# Side-chain replacements in a minibinder against a bacterial PIN domain protein

The target is a bacterial PIN domain-containing protein: MVEYPFKVICDTSIYIPFINQGIAHPAIFDEAVTPVLYMSSVVLSELYSGAHDNRSIKLLDKIYYTFQDLGRLIVPNDSDWRQTGGIIAKLKKKYGFEAKYLARIQNDILIACSARKIGAFIVTQNKKDFQRIKEFVDFRIYYL

The starting minibinder is: RKYYIKFDDDDDDDDDDDLEIIVVLLAFKLDPNDKNKKYVDKKFKKIYKKVEKKNKKSPYFKNLKKFYKKWKRLR

In silico complex, binder last:
């Protein structure tokens, strides 16, 4: 089990401390465990939305093209979008969430669908939102 | 959800090595079944030798040094 790499998708909350301050989550860097990191195009979009100078954009461009060249950039397809819409409807029906919250969690749902599709663990500092999504789609959350 | 990236806002151009180190640490993970294994190993060696010559004390270099040692043991 430990000898075979497993796949992870980190959300934006993991990348920001690493990029800004060098604070590496164990899923990015761990001497004992070497997971294979896949980049979500949804996460990449969120990172670009926070990049306001040329050097930050240059970094994100290099990340984007490198993950693309390695075949580790995951892009939601039409089935993922369809499933995401269905999960939003279920969340609205069960919990009565306002549209503002549902729009905010849409990206997390897309990321979870991508994790399920490739058998990856989600790595996040915001586990509660993903735990709520997990009521409607079976994916794994990395707990370290 | 407001995200801000502050990747070294100094105007010093010698920090491009940190950019390359970050990319390697994120993207060039060990996977024994990866068809890209040879490319990953070659890229690690190139970047490590470049940064080692500068004796850089970047926080990212410490992580790269540890990861490269592990990579060499697994080969």
């Amino acid at each position: 089990m430990v000898e075979y790499p497993f796949k992870v998708i980190c959300d934006t909350s993991i990348y920001i401390p690493f990029i800004n301050q060098g604070i590496a989550h164990p899923a990015i860097f761990d001497e004992a465990v070497t997971p294979v990191l896949y980049m979500s195009s949804v996460v990449l979009s969120e990172l670009y939305s926070g990049a306001h100078d040329n050097r930050s954009i240059k970094l994100l461009d290099k990340i984007y093209y490198t993950f693309q060249d390695l075949g580790r950039l995951i892009v939601p397809n039409d089935s993922d979008w369809r499933q995401t819409g269905g999960i939003i409807a279920k969340l609205k029906k069960k919990y009565g969430f306002e549209a503002k919250y549902l729009a905010r969690i849409q990206n997390d749902i897309l990321i979870a669908c991508s994790a399920r599709k490739i058998g990856a663990f989600i790595v996040t500092q915001n586990k509660k939102d993903f735990q709520r999504i997990k009521e409607f789609v079976d994916f794994r959350i990395y707990y370290l | 959800r407001k995200y801000y990236i502050k990747f070294d806002d100094d105007d010093d151009d010698d920090d491009d090595d940190d950019l390359e180190i970050i990319v390697v640490l994120l993207a060039f993970k060990l996977d024994p079944n990866d068809k890209n294994k040879k490319y990953v190993d070659k890229k690690f060696k190139k970047i490590y030798k470049k940064v080692e010559k500068k004796n850089k004390k970047s926080p990212y270099f410490k992580n790269l040094k540890k990861f490269y040692k592990k990579w060499k043991r697994l080969r």

All structures and effects on binding described here are predicted by computation, and none has been measured.

## The N-terminal loop and the first helix

The first variant, I5H+D8W, is a poorer predicted binder than the starting design. The binder's Ile5 sits among the target's Ile16, Leu47, Ala51 and Leu60 and makes a backbone hydrogen bond to its Gly50, while binder Asp8 only grazes target Arg55. The variant cannot be placed reliably on the target. A polar histidine probably suits that greasy pocket badly, though the tryptophan may contribute.

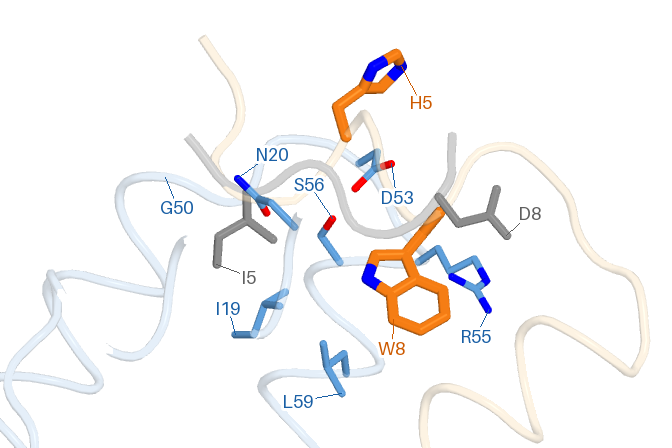
I5H+D8W laid onto the earlier pose, with old side chains in gray, new ones in orange, and target residues including Gly50, Arg55 and Ser56 in blue. Dashes in these pictures mark polar contacts in a single prediction; the text follows the consensus of the predictions, so the two can differ.

L19D+V23Y, in helix 1, is also inferior to the start by the score. Binder Leu19 lies against the target's Lys58, Leu59 and Lys62, and binder Val23 against its Lys62 and Thr66. No dependable complex emerges for the variant. Aspartate might look like a match for the lysines, but it gives up nonpolar packing, and tyrosine may need more room than valine leaves.

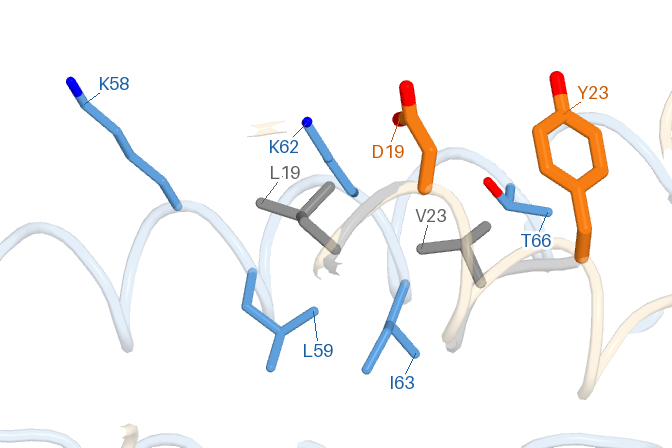
L19D+V23Y beside target Lys58, Leu59, Lys62 and Thr66.

V23K+K66N is strongly disfavored by the calculation. It puts a long, positive side chain where Val23 meets target Lys62, and shortens the helix 3 residue that rests on target Phe29. Crowding and charge repulsion are plausible causes, but the modelled arrangement is too uncertain to confirm either.

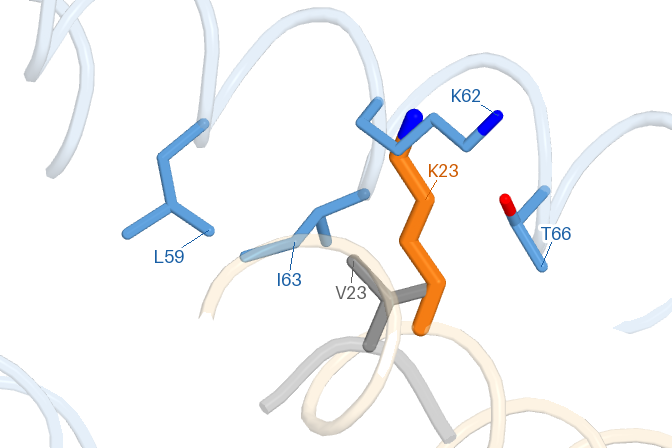
V23K laid onto the earlier pose, near target Leu59, Lys62, Ile63 and Thr66.

D12E+A27M is a better predicted binder and replaces the start as the current lead. Binder position 12 has no lasting contact with either side chain. Ala27 touches target Phe67 and hydrogen bonds through its backbone to target Arg72, whereas Met27 lies on the target's Thr66 and Leu70, which the binder's Phe28 now leaves. Binder Asn63 also gains a hydrogen bond to the backbone of target Gly22. The flexible, nonpolar methionine may cover its patch well, although its effect is not separated from that of D12E.

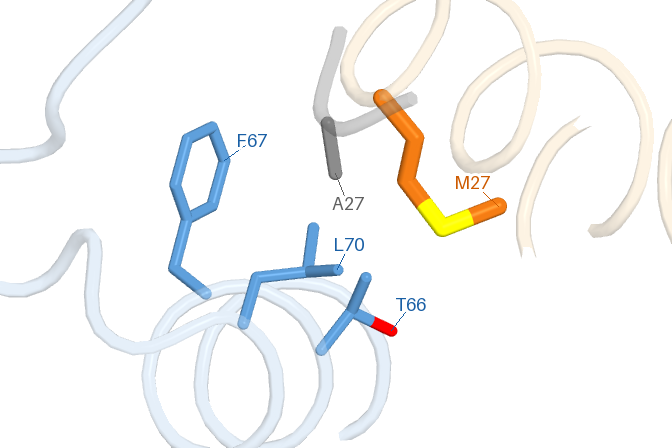
A27M with target Thr66, Phe67 and Leu70.

## The central hydrophobic patch and the flanking loops

L26W+Y60E, made on this new lead, is predicted to be very harmful. Binder Leu26 nestles among the target's Tyr15, Phe18, Leu37, Ile63 and Phe67. Binder Tyr60 rests on the target's Ile19 and Gly22 and hydrogen bonds to the backbone of the former. The variant has no trustworthy placement. Tryptophan may overfill the pocket, and glutamate offers neither a ring nor a hydrogen bond donor, so either could be responsible.

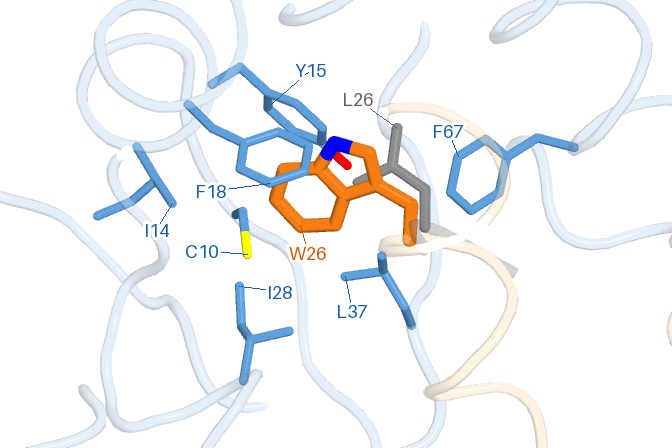
L26W among target Tyr15, Phe18, Ile28, Leu37 and Phe67.

M27Q+K29Y is a far poorer predicted binder than the current lead. Glutamine puts a polar amide where Met27 covers the target's Thr66 and Leu70. Tyrosine replaces a lysine that touches target Val36 and sits close to the like charge of target Arg72. The new contacts cannot be read with confidence, but losing nonpolar cover may outweigh any relief of repulsion.

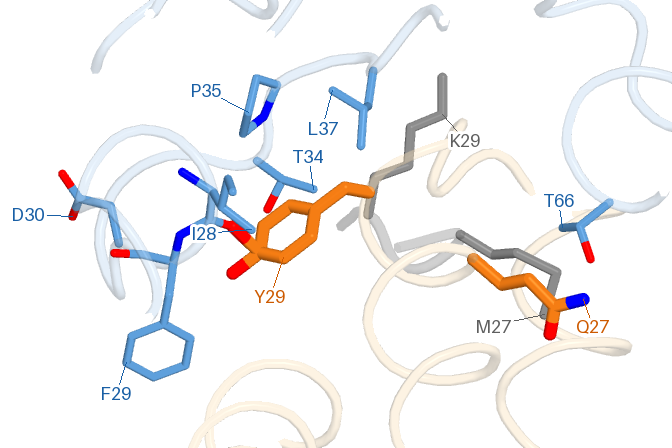
M27Q+K29Y with target Ile28, Phe29, Pro35, Leu37 and Thr66.

The calculation disfavors Y3I+I5K. In the current lead, Tyr3 touches the target's Thr12 and Glu46, and Ile5 occupies the pocket at its Leu47 and Leu60. Neither new residue keeps a stable contact. The binder shifts, and the backbone of its Tyr4 and Lys6 loses hydrogen bonds to target Asn20. The cost of burying a charge at position 5 would explain why the loop lets go.

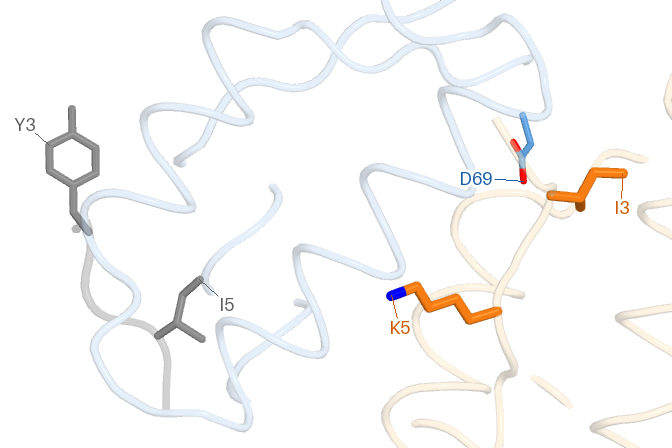
Y3I+I5K near target Asp69, with the old binder laid onto the new pose.

K29Y+P32Y is inferior by the score. Locally it looks attractive: Tyr29 lies against the target's Ile28, Phe29, Pro35 and Leu37 and forms hydrogen bonds to the target backbone, while Tyr32 reaches target Thr34 where proline had no regular partner. However, binder Leu26 loses the target's Leu37 and Phe67, and binder Val23 loses its Thr66. The loop's gains may come at the expense of how helix 1 is seated.

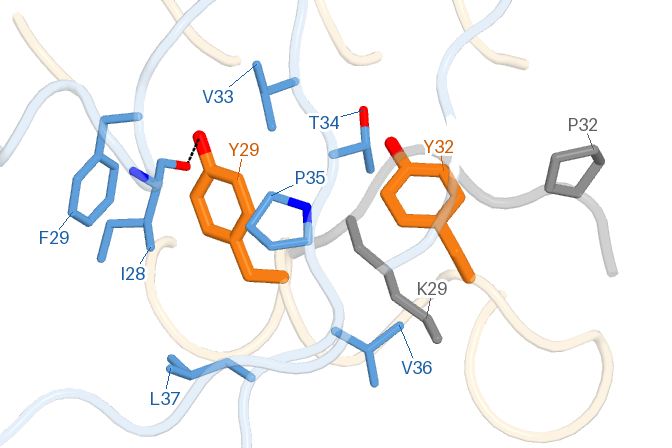
K29Y+P32Y beside target Ile28, Phe29, Thr34, Pro35 and Leu37.

P32W+P59Y is predicted to be severely harmful. Binder Pro32 has no persistent contact, and Pro59, in helix 3, sits against the target's Gln21 and Gly22. The variant yields no credible complex to inspect. Exchanging two compact, rigid prolines for large aromatics could disturb the binder's own shape as well as its fit.

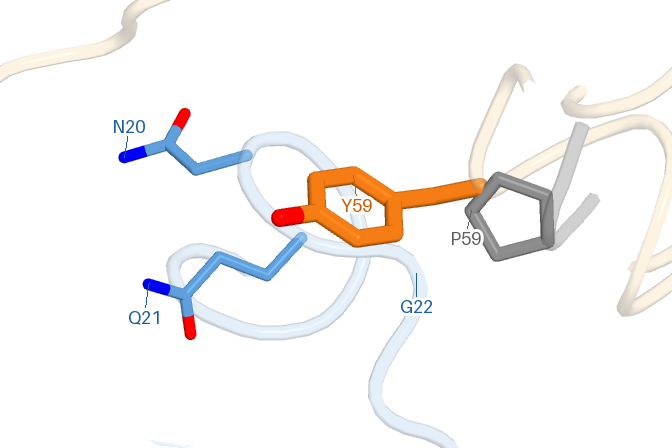
P59Y next to target Asn20, Gln21 and Gly22.

## Along helix 1 and into the loop after it

I22L+F28Y is far inferior to the current lead by the score. Leu22 touches the target's Phe18 and Leu59 just as isoleucine does, and position 28 goes from brushing target Thr34 to having no stable partner. Again, binder Val23 loses target Thr66, and binder Leu26 loses the target's Leu37 and Phe67. Even conservative replacements can apparently unsettle their neighbors, though these contacts do not fully explain so large a drop.

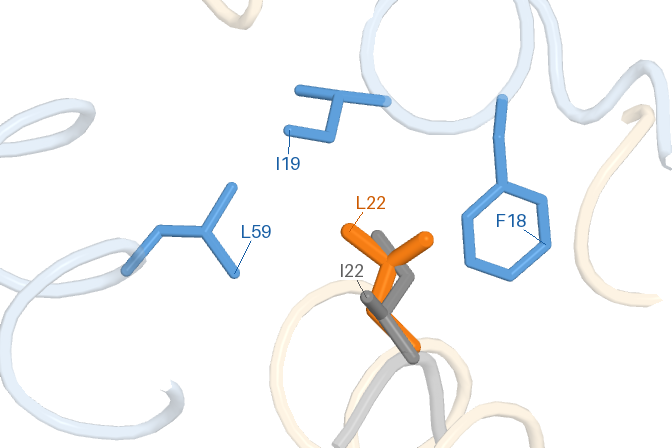
I22L with target Phe18, Ile19 and Leu59.

K2S+L19I is favored by the calculation, and both replacements are carried forward. Binder position 2 has no consistent contact before or after, and the new isoleucine meets the same target residues as the leucine: Lys58, Leu59 and Lys62. The contacts do not explain the gain.

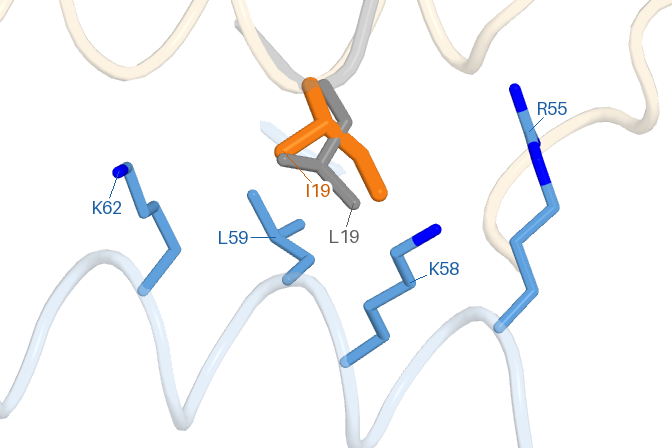
L19I beside target Arg55, Lys58, Leu59 and Lys62.

K6H+L30A is a poorer predicted binder than this updated lead. His6 keeps the backbone hydrogen bond that Lys6 makes to target Asn20. Leu30 has no settled contact, whereas Ala30 touches target Phe67 and hydrogen bonds through its backbone to target Arg72. Binder Asp31 also reaches target Leu70. These added contacts offer no clear reason for the decline.

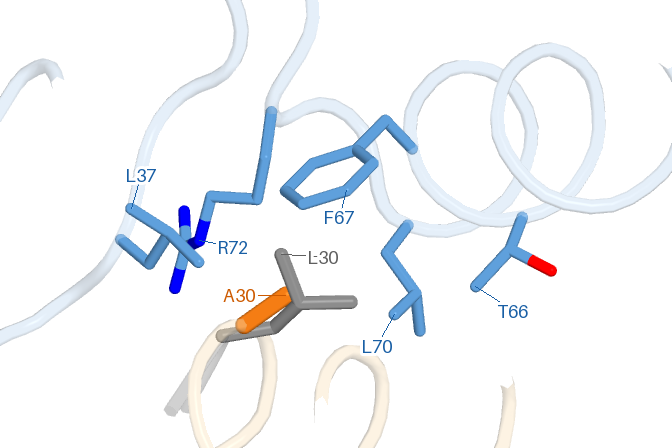
L30A with target Leu37, Phe67, Leu70 and Arg72.

D9G+I22V is predicted to be harmless, coming out about level with the current lead, which stays unchanged. Binder position 9 only skims target Arg55 in either form, and Val22 retains the contacts with the target's Phe18 and Leu59. Position 22 thus seems to tolerate a smaller side chain that shares isoleucine's beta branching.

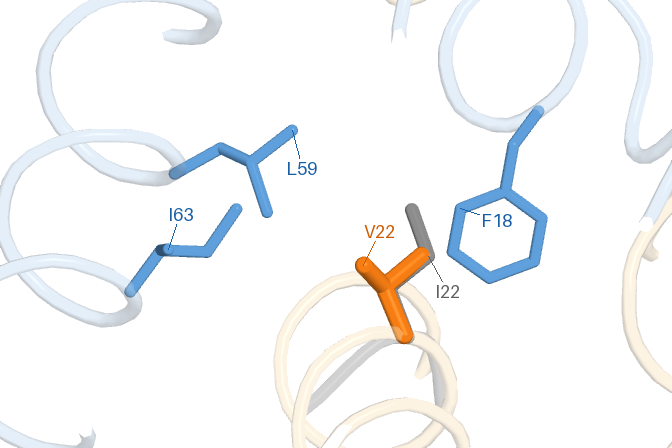
I22V against target Phe18, Leu59 and Ile63.

## Helix 3 and the loops on either side of helix 1

Y60H+F67E is superior by the score and becomes the current lead. His60 gives up tyrosine's packing on the target's Phe18 and Gly22, but still touches target Ile19 and hydrogen bonds to its backbone. Histidine can donate that bond, which the glutamate tried earlier normally cannot. Binder Glu67 stays against target Phe29, so an aromatic ring seems unnecessary there. Farther away, binder Ile5 picks up the target's Ile16 and Ser56. The gain cannot be assigned to either replacement alone.

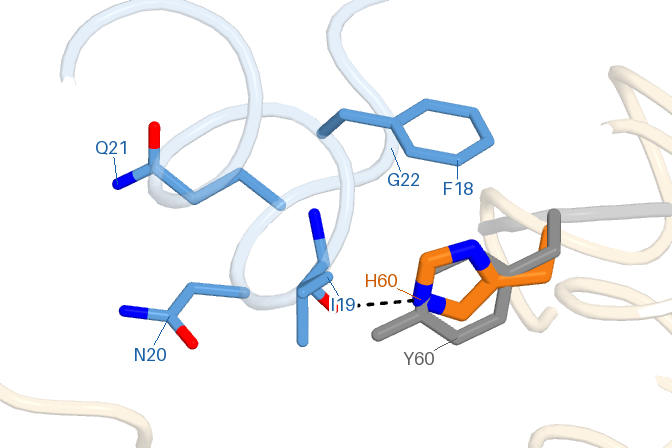
Y60H near target Phe18, Ile19 and Gly22.

I5N+V23M is heavily disfavored by the calculation. Met23 spreads over the target's Leu59, Lys62, Ile63 and Thr66, where valine touches only Lys62. Asn5, however, loses both the hydrophobic pocket and the backbone bond to target Gly50. The binder moves, its Arg1 loses a salt bridge to target Asp108, and its Tyr3 leaves the target's Thr12 and Ile16. As with histidine and lysine, a polar residue at position 5 is a likely cause, though the larger residue at 23 may share the blame.

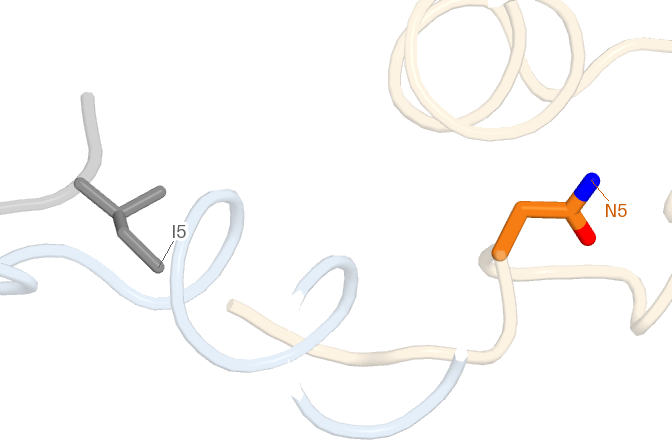
I5N with the old binder laid onto the new pose and no target residue near enough to be drawn.

Y3K+K6H is predicted to be helpful, and the pair joins the current lead. Tyr3 lies on the target's Thr12, Ile16 and Glu46, while Lys3 merely brushes its Ile16 and Gly50. His6 keeps the backbone bond to target Asn20 and now also rests against that residue. Elsewhere, binder Leu26 regains target Leu37 as binder Lys29 and Leu30 lose their packing on it, and Met27 gains the target's Leu70 and Arg72. Better seating of helix 1 may contribute. Tyr3 appears dispensable, which points to I5K as the likelier problem in Y3I+I5K.

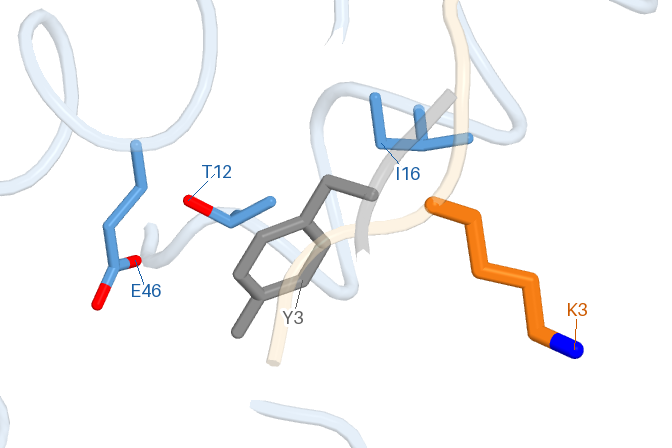
Y3K with target Thr12, Ile16 and Glu46.

L30A+D34E is a poorer predicted binder and is not kept. Leu30 makes only glancing contact with the target's Pro35, Val36 and Arg72, while Ala30 settles against its Phe67 and Arg72. Binder position 34 has no firm contact either way. Meanwhile, the binder's Val23, Leu26 and Met27 lose target Thr66, Leu37 and Leu70, respectively. Both variants containing L30A fall behind, so leucine may help shape this loop despite touching the target so little.

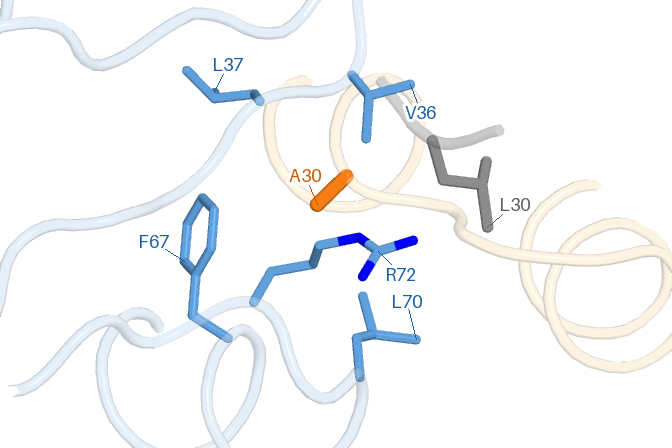
L30A beside target Val36, Leu37, Phe67, Leu70 and Arg72.

## The interface as a whole

The best design carries K2S+Y3K+K6H+D12E+L19I+A27M+Y60H+F67E. It is a far better predicted binder than the start, and its interface is modelled with confidence.

Its sequence is: RSKYIHFDDDDEDDDDDDIEIIVVLLMFKLDPNDKNKKYVDKKFKKIYKKVEKKNKKSPHFKNLKKEYKKWKRLR

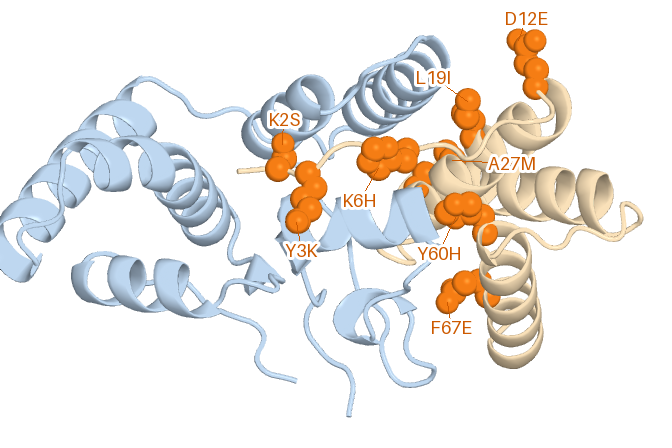
The whole final complex, with the target in pale blue, the binder in pale orange, and side chains that differ from the start as orange spheres.

The predictions favor a binder with a closely fitted nonpolar face on helix 1. That means isoleucine at 19 against the target's Lys58, Leu59 and Lys62, isoleucine or valine at 22 against its Leu59, and a compact valine at 23. Binder Leu25 covers the target's Phe18 and Phe29, Leu26 fills the pocket around its Tyr15 and Phe67, and Met27 extends over its Thr66 and Leu70.

Around that helix, they favor a nonpolar Ile5 anchored by the target's Leu47 and Leu60, with loop backbone hydrogen bonds to its Gly50 and Asn20. Binder Lys29 links to the target backbone at Ile28 and Leu37, and binder position 60 appears to suit a ring that can donate a hydrogen bond to target Ile19.

The calculation disfavors variants with polar residues at binder position 5, aspartate at 19, larger side chains at 23 or 26, glutamine at 27, aromatics at 29, 32 or 59, alanine at 30, or the pair I22L+F28Y. Since every replacement comes with a partner, each individual preference is an inference. New contacts in the loop after helix 1 are not expected to help when that helix loses its own packing in exchange.